# Reading a minibinder interface, substitution by substitution

The target is an iron-containing redox enzyme family protein, or possibly one domain of it: MQNTLEILSSSESPSLTKKQPALPNYEAADRQFVNLLEVEDLDKTVAAKPLLVSDFESAIAYALQAAYQQEPGDEAAHRFLQRVLYRINRLNLFWYDDLRRYNNERSHYLRSVRDRIESPWQQWESAQIDVAALQNIEDVKQALRDRAAADVDPELTEIDRYLREQMTEEGYKHLLAIASFDGLVEASRVSRIIGGAGNEIQSTLTRVLIEEYGGGRLARKHSTFFAQMLAEFGMNTEPEAYFDLVPWQVLASINHNFLLTERKRHFLRYNGGLTYFEVAGPVAYRNYLAAAQRLGLSQAAMGYWELHIREDERHGRWMLDEVAIPLVDRYPQEAWELVLGYDQEKSIGDRAGLAVVRSIQAAEQN

The starting design is a minibinder of 69 residues: MISREAFLDLFDEVERLLLERDDDDDDDLDEEFAKAYRKFANADPDDDEVDEDLWEALRRLRRKVLESR

A model of the two together, with the target as the first chain:
């Protein structure tokens, strides 16, 4: 609460535009959050040391307004919020880190921070979709089939042509850096939703997961092929090495999937989105493969894309025919959530793809 | 001269020490840090040089925290 007079209402009629608080330094707030994550007992520390937390919390409050209550939303605010969410969500990933980094995996404070961001963020994301129209779909199965048929081999866009025909080798390396953020940990979110699912749907999701995991052979695991592409350019193969290069739109896509896999209540939304992802994924991979072929790159520098194009085609059919369609029968009242998940994955993915292209183009001009 | 990088390292060290410290009577050190943080947060992020007074304030704070253990 601002006690009004001394700060803003000097002598002028409190300037109905109110003196804005100083813009947060999001770099400082992000570093502060990293330090908080590393304490031994975060819940105890926050309760005992409110003065060391209050500026971080003020930065969150400011960013929520700047990102979700303005048009256009402030880019730095979006980035700060999605990075905070990712730093919490990554606690569900394990790369043989120092175990003390997981001391706060079940922190109530971290959950409260996540909830505080996710609620207005998800409202903002929902506003990008006509949710009421989706709730009124009469034939959800047909709606899903029509969408999948349209998305499996769409007309090429200008962005698709740029990637295939114009992206430079430096642009390709920049793409790999950004994409490594998901490509080195691929399928980890699928593995989270499978646990405890019913037999029929679980069996199909397991087939998808087993292929992503190379049938249990490390040399055939999809992330191993991604690491090989990076290695061909002498790039860093450690997960999260390129975190600072990742656009907030890409982090939002990743964080959306973490949100959906945290609770079985979102089972329909997640599997709708995974259906889109598997149906449409080959479109993007063909762009990257075509770019690599045009650039004359080695097989190892492009093998991830080529390997996955056919696998995702059958995964798309499995997800549609053996997961999404059967779930309509099991949950007729909630079946529209499959379409919501599908459309959200597409919308958020398109936004992320545009941000990636813009990042590539910016890197190529430098 | 004090680089922005060296300054950030000191900031992180002092903050970690404060976060790990037993806290019964010492929230005035937390307040001292919060003031230093706000001065840093309001500085020009592109400036490669750091306010020497702020640097010395953080060094004094680090000393106080280490002595209070």
């Amino acid at each position: 609460m601002q006690n009004t007079l001394e700060i803003l209402s000097s002598s002028e009629s409190p300037s109905l535009t109110k003196k804005q608080p100083a813009l947060p330094n999001y770099e400082a707030a992000d570093r502060q959050f990293v330090n908080l994550l590393e304490v031994e007992d975060l819940d105890k520390t926050v309760a005992a040391k409110p003065l060391l937390v209050s500026d971080f919390e003020s930065a969150i409050a400011y960013a929520l307004q700047a990102a979700y209550q303005q048009e256009p939303g402030d880019e730095a605010a979006h980035r700060f919020l999605q990075r905070v969410l990712y730093r919490i969500n990554r606690l569900n990933l394990f790369w043989y880190d120092d175990l003390r980094r997981y001391n706060n995996e079940r922190s109530h404070y971290l959950r409260s921070v996540r909830d505080r961001i996710e609620s207005p963020w998800q409202q903002w994301e929902s506003a990008q979709i006509d949710v009421a129209a989706l709730q009124n779909i009469e034939d959800v199965k047909q709606a899903l089939r029509d969408r999948a048929a349209a998305d499996v081999d769409p007309e090429l866009t200008e962005i698709d042509r740029y990637l295939r025909e114009q992206m430079t080798e430096e642009g390709y390396k920049h793409l790999l850096a950004i994409a490594s953020f998901d490509g080195l940990v691929e399928a980890s979110r699928v593995s989270r939703i499978i646990g405890g699912a019913g037999n029929e749907i679980q069996s199909t999701l397991t087939r998808v997961l087993i292929e992503e995991y190379g049938g249990g052979r490390l040399a055939r695991k999809h992330s191993t092929f991604f690491a090989q592409m990076l290695a061909e350019f002498g790039m860093n193969t450690e997960p999260e090495a390129y975190f600072d290069l990742v656009p907030w739109q890409v982090l939002a896509s990743i964080n959306h999937n973490f949100l959906l896999t945290e609770r079985k209540r979102h089972f329909l939304r997640y599997n709708g989105g995974l259906t889109y992802f598997e149906v449409a994924g080959p479109v993007a991979y063909r762009n990257y493969l075509a770019a690599a072929q045009r650039l004359g790159l080695s097989q190892a520098a492009m093998g991830y894309w080529e390997l996955h194009i056919r696998e995702d085609e059958r995964h798309g059919r499995w997800m549609l025919d053996e997961v999404a369609i059967p779930l309509v029968d099991r949950y007729p009242q909630e079946a529209w959530e499959l379409v919501l998940g599908y459309d959200q994955e597409k919308s958020i993915g398109d936004r992320a793809g545009l941000a990636v292209v813009r990042s590539i183009q910016a890197a190529e001009q430098n | 001269m004090i680089s922005r990088e060296a300054f950030l390292d000191l900031f992180d060290e002092v903050e970690r020490l404060l976060l790990e410290r037993d806290d019964d009577d010492d929230d005035d050190l937390d307040e001292e840090f919060a003031k230093a943080y706000r001065k840093f947060a309001n500085a020009d992020p592109d400036d490669d040089e750091v306010d020497e007074d702020l640097w010395e304030a953080l060094r004094r704070l680090r000393r106080k925290v280490l002595e209070s253990r």

The site is mostly helical. Target residues L36, V39, L51 and L52 offer hydrophobic surface, while N25, E27, R31, Q32, N35, K49 and D55 supply polar and charged groups. The binder meets them with helix 1, helix 2 and the connecting loop. Below, target residues are always marked as such, and all others belong to the binder.

Each variant is made from, and compared with, the parent sequence, meaning the best design so far. All structures and outcomes come from computational prediction, and none has been measured in an experiment.

## 1. L18Q

L18, in helix 1, rests against target L52 and forms a backbone hydrogen bond with target K49. The glutamine variant is a far poorer predicted binder and is dropped. It has no reliable bound position, so its contacts cannot be read. Glutamine retains the same backbone groups, which suggests that the cost lies in placing a polar amide against a leucine.

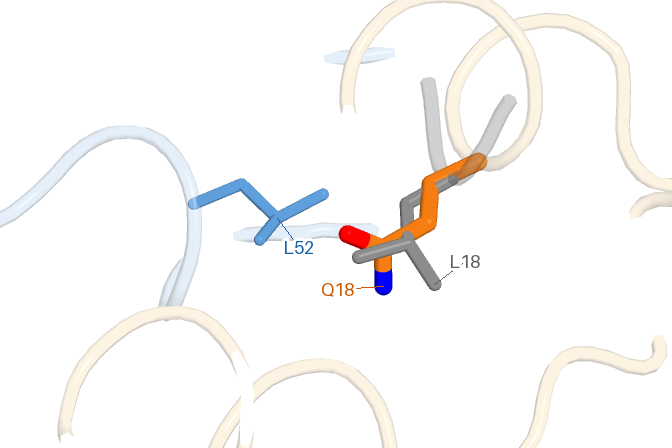
L18Q overlaid on the parent's pose beside target L52, with the old side chain in gray, the new one in orange and the target in blue. Dashes in these pictures mark polar contacts in a single prediction; the text follows the consensus of the predictions, so the two can differ.

## 2. L19V/R38L/A41E

L19, in helix 1, nestles among target N35, L36, V39 and L52. In helix 2, R38 forms a salt bridge with target D55, and A41 grazes target N25. This variant ranks far worse, so the parent sequence stays. The binder cannot be placed with confidence. Valine's shorter reach, the missing positive charge or the added negative one could each be responsible.

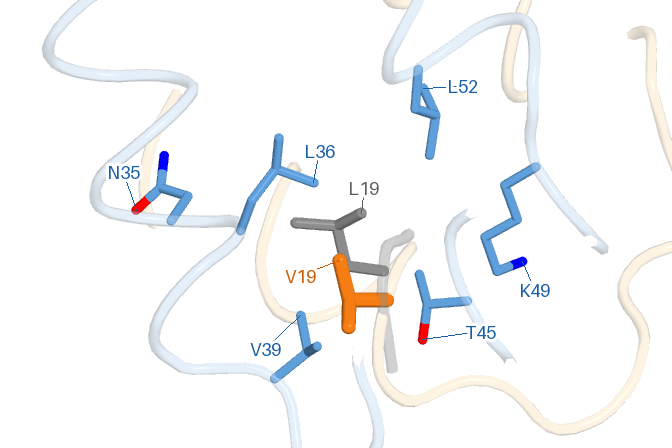
L19V overlaid on the parent's pose, among target N35, L36, V39 and L52.

## 3. D12S/D23L

D12, in helix 1, pairs with the charge of target R31 and hydrogen-bonds to target N35. D23, in the loop, only brushes target A48 and K49. Together the substitutions are predicted to be strongly deleterious, and neither is kept. No dependable complex emerges. Losing the salt bridge is a plausible cause, although the loop substitution may contribute.

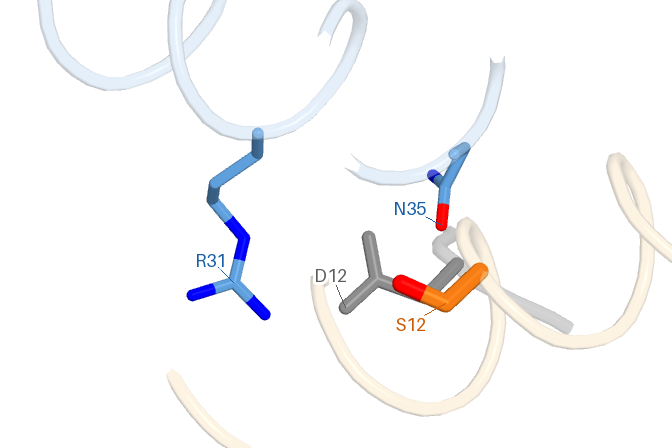
D12S superimposed on the parent's pose, with target R31 and N35.

## 4. A41T

The methyl group of A41 scarcely reaches target N25. With threonine here, the design is a better predicted binder and becomes the parent sequence. T41 sits against target N25, suggesting that the larger side chain fills a gap at the interface edge. Elsewhere, L8 gains contact with target A28, and R4 loses its salt bridge to target E27.

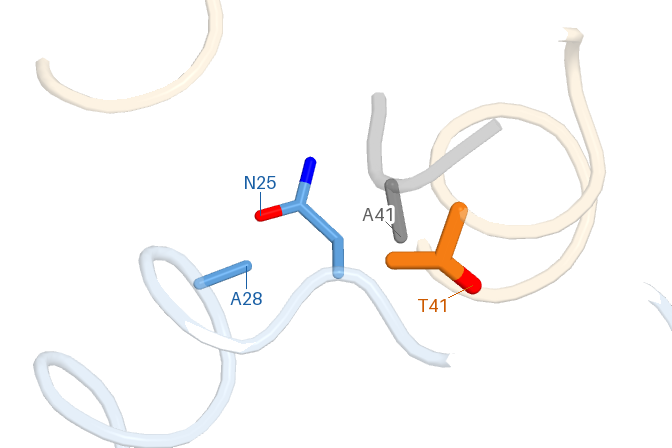
A41T with target N25 and A28.

## 5. L8V/L19F/R38K

L8, in helix 1, lies against target E27, A28 and R31, and L19 occupies the hydrophobic patch. R38 hydrogen-bonds to target S54 as well as pairing with target D55. The combination ranks much worse and is discarded. Its binding geometry is uncertain. Each substitution preserves chemical class, so shape probably matters at one or more of these positions.

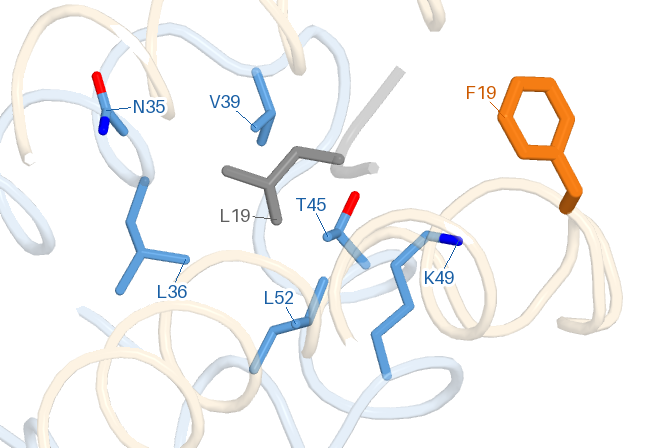
L19F laid onto the parent's pose, with target N35, L36, V39 and L52.

## 6. L19E/D23R

L19 contacts the nonpolar side chains of target L36, V39 and L52, while D23 now leans on target A48. The result is a much poorer predicted binder, leaving the parent sequence unchanged. There is no trustworthy pose to inspect. Burying a carboxylate among hydrophobic groups is usually costly, but that effect cannot be separated from the charge reversal in the loop.

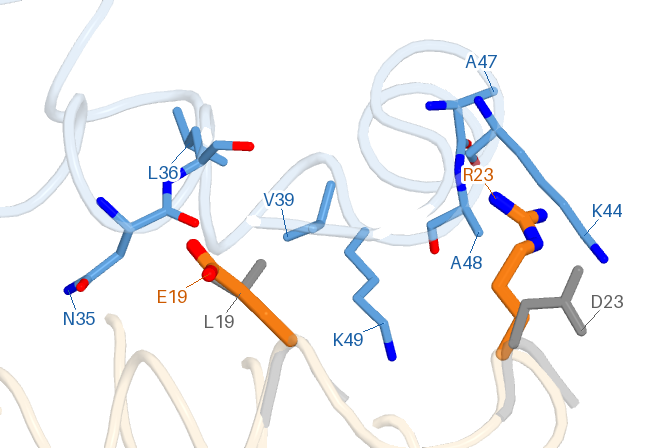
L19E/D23R overlaid on the parent's pose, with target residues including L36, V39, A48 and K49.

## 7. Y37F

Y37, in helix 2, lies against target A28, Q32 and D55, and hydrogen-bonds to target Q32 and the backbone of target A29. Phenylalanine is predicted to be highly deleterious, so tyrosine stays. The variant has no convincing docked arrangement. Only the hydroxyl has been removed, which points to its hydrogen bonding as an anchor.

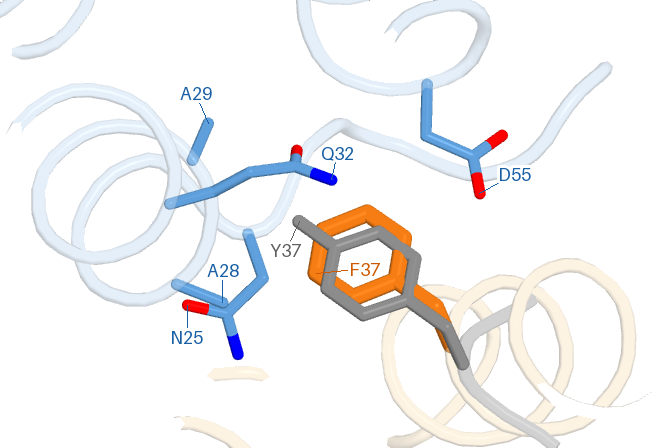
Y37F with target N25, A28, A29, Q32 and D55.

## 8. L19F/D30E

L19 and the helix 2 residue D30 both touch target L52, and D30 also meets target L51. This pair ranks far worse and is set aside. Again the placement is unreliable. Both variants containing F19 fare badly, consistent with a ring fitting poorly there, though neither tests it alone.

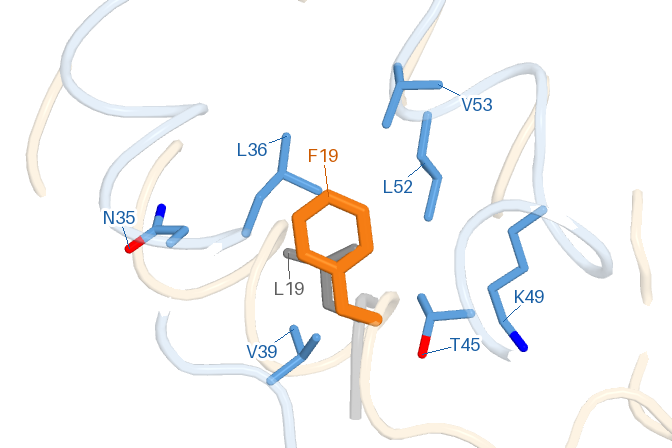
L19F with target residues including L36, V39, L52 and V53.

## 9. L19Y

Here the only residue changed is L19, with its contacts to target N35, L36, V39 and L52. Tyrosine makes a far poorer predicted binder, and leucine is retained. No well-defined complex is available to explain why. Taken with the earlier variants, the result suggests that this patch suits leucine's particular size, shape and nonpolar character.

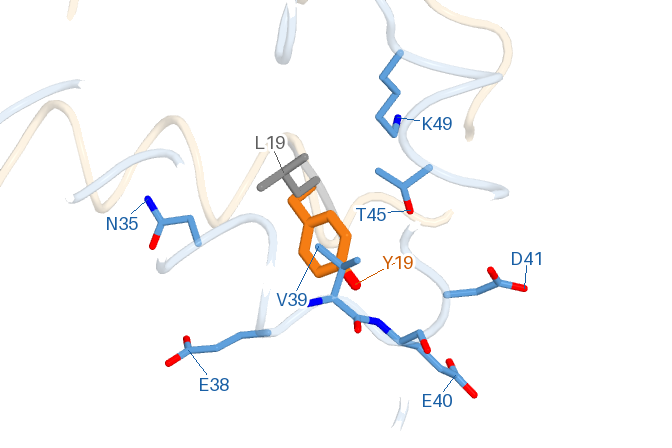
L19Y superimposed on the parent's pose, near target N35, V39, T45 and K49.

## 10. L8E

L8 spans target E27, A28 and R31. The glutamate variant ranks worse and is not carried forward. E8 still lies against target R31 and even forms a salt bridge with it, but gives up the other contacts. The new charge pair apparently does not repay the lost packing.

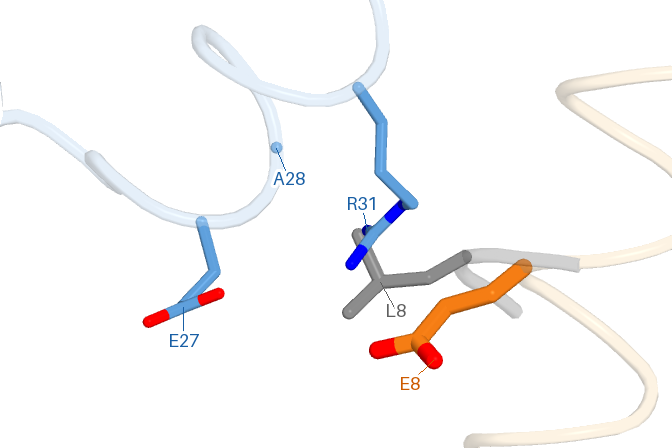
L8E with target E27, A28 and R31.

## 11. A34V

A34, in helix 2, makes only glancing contact with target L51 and D55. Valine is predicted to be beneficial and joins the parent sequence. V34 presses against target L51, probably burying more hydrophobic surface. The gain comes even though Y37 loses its hydrogen bond to the backbone of target A29.

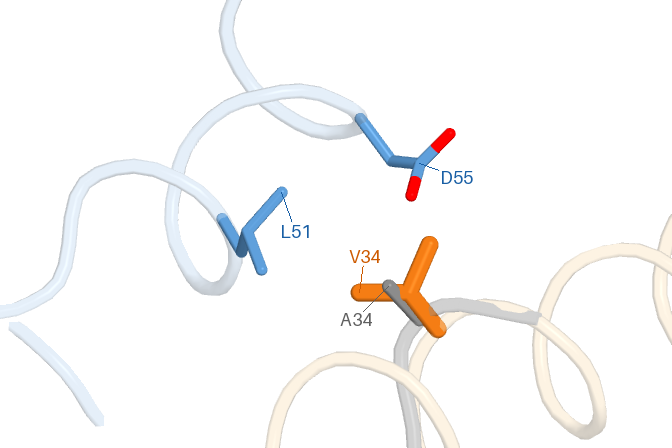
A34V with target L51 and D55.

## 12. E31R

E31, in helix 2, touches target L51. Reversing its charge is predicted to be about neutral, and the parent sequence keeps glutamate. Arginine makes the same contact. Either side chain can offer methylene groups to a leucine, so the charge at the tip seems to matter little.

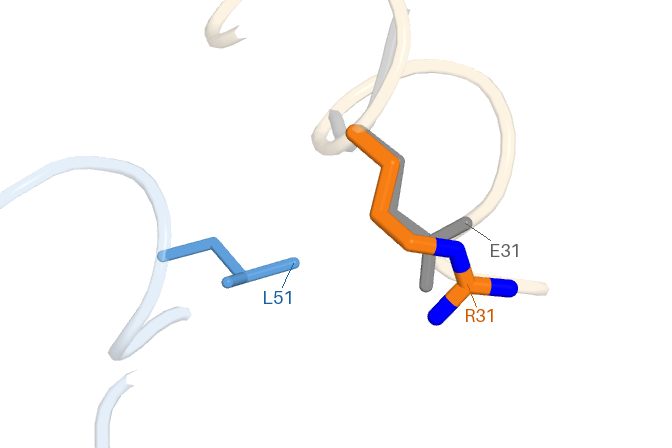
The binder's E31R beside target L51.

## 13. L8V

L8 still covers target E27, A28 and R31. On its own, L8V gives a poorer predicted binder and is rejected. V8 holds on to target R31 alone. Nearby, E5 and D9 lose salt bridges to that arginine, although E5 also escapes the like charge of target E27, and Y37 gains a hydrogen bond to the backbone of target A28. As with glutamate, the likely problem is losing leucine's broad nonpolar contact.

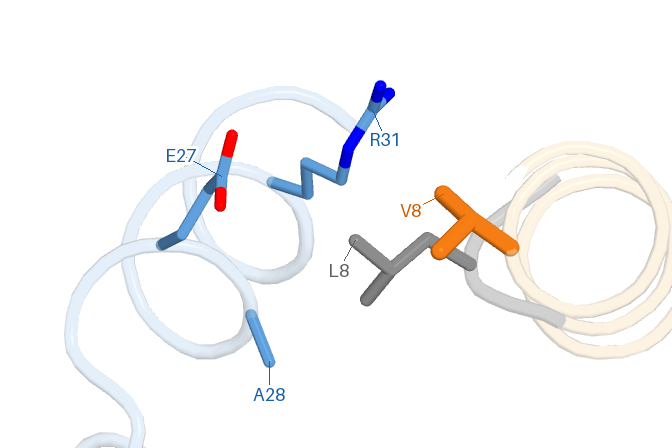
L8V with target E27, A28 and R31.

## 14. E15H/R21S

E15, in helix 1, hydrogen-bonds to target Q32 and N35. R21, in the loop, makes a backbone hydrogen bond with target K49. The variant ranks better, and both substitutions enter the parent sequence.

H15 keeps the bond to target N35, lies against target Q32 and L52, and hydrogen-bonds to that leucine's backbone. S21 only skims target K49. Meanwhile, Y37 trades its bond to target Q32 for the earlier one to the backbone of target A29. Histidine may help by bridging polar and hydrophobic parts of the site, and serine by removing a positive charge near a lysine, but their shares are unknown.

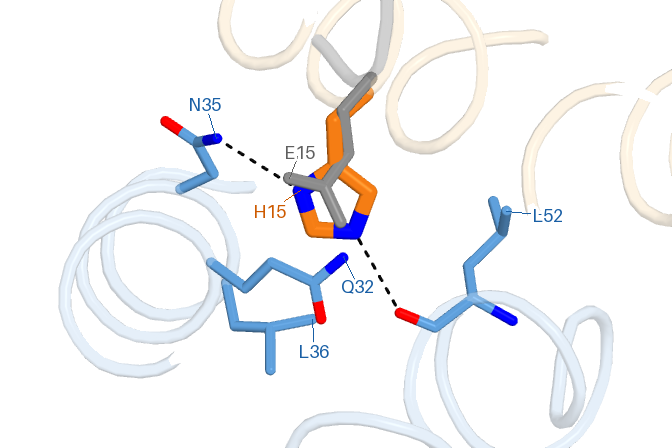
E15H with target Q32, N35, L36 and L52.

## 15. D30I/F33Y/F40Y

These positions all lie in helix 2. D30 sits against target L51 and L52, F33 contacts target L52, and F40 just reaches target N25. The variant is a better predicted binder, and all three substitutions are kept.

I30 covers target K49, L51 and L52. Y33 retains the ring's contact and adds a hydrogen bond to target Q32, while Y40 remains peripheral. Elsewhere, D12 gains a backbone hydrogen bond with target N35, H15 reaches target L36, and E31 leaves target L51. Replacing a charge beside the leucines and adding a hydrogen bond are both plausible benefits, but neither is tested separately.

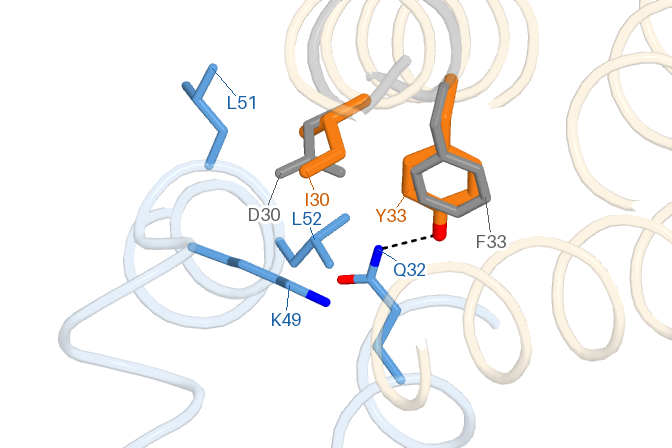
D30I/F33Y with target Q32, K49, L51 and L52.

## The final design

Variant 15 is the best overall. It carries E15H/R21S/D30I/F33Y/A34V/F40Y/A41T, ranks far better than the start and has a confidently predicted interface.

Its sequence is: MISREAFLDLFDEVHRLLLESDDDDDDDLIEEYVKAYRKYTNADPDDDEVDEDLWEALRRLRRKVLESR

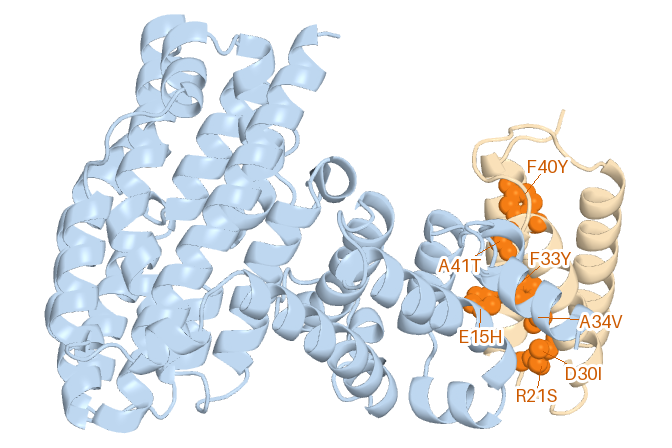
The final complex, with the target in pale blue, the binder in pale orange and side chains that differ from the start as orange spheres.

## What this target wants from a binder

The predictions favor leucines along helix 1: L8 against target E27, A28 and R31, L18 against target L52, and L19 among target L36, V39 and L52. On helix 2 they favor Y37, with its hydroxyl bonded to target Q32 or the backbone of target A29. They also reward modest growth where alanine falls short, as with V34 against target L51 and T41 against target N25.

Combined substitutions give less direct support for histidine at 15, a hydrophobic residue at 30 and tyrosine at 33. The same caution applies to keeping D12 opposite target R31 and R38 opposite target D55.

The predictions argue against a shorter or acidic residue at 8, a polar amide at 18, tyrosine at 19 and removal of the hydroxyl at 37. Valine, phenylalanine and glutamate at 19 are also suspect, though each appears only alongside other substitutions.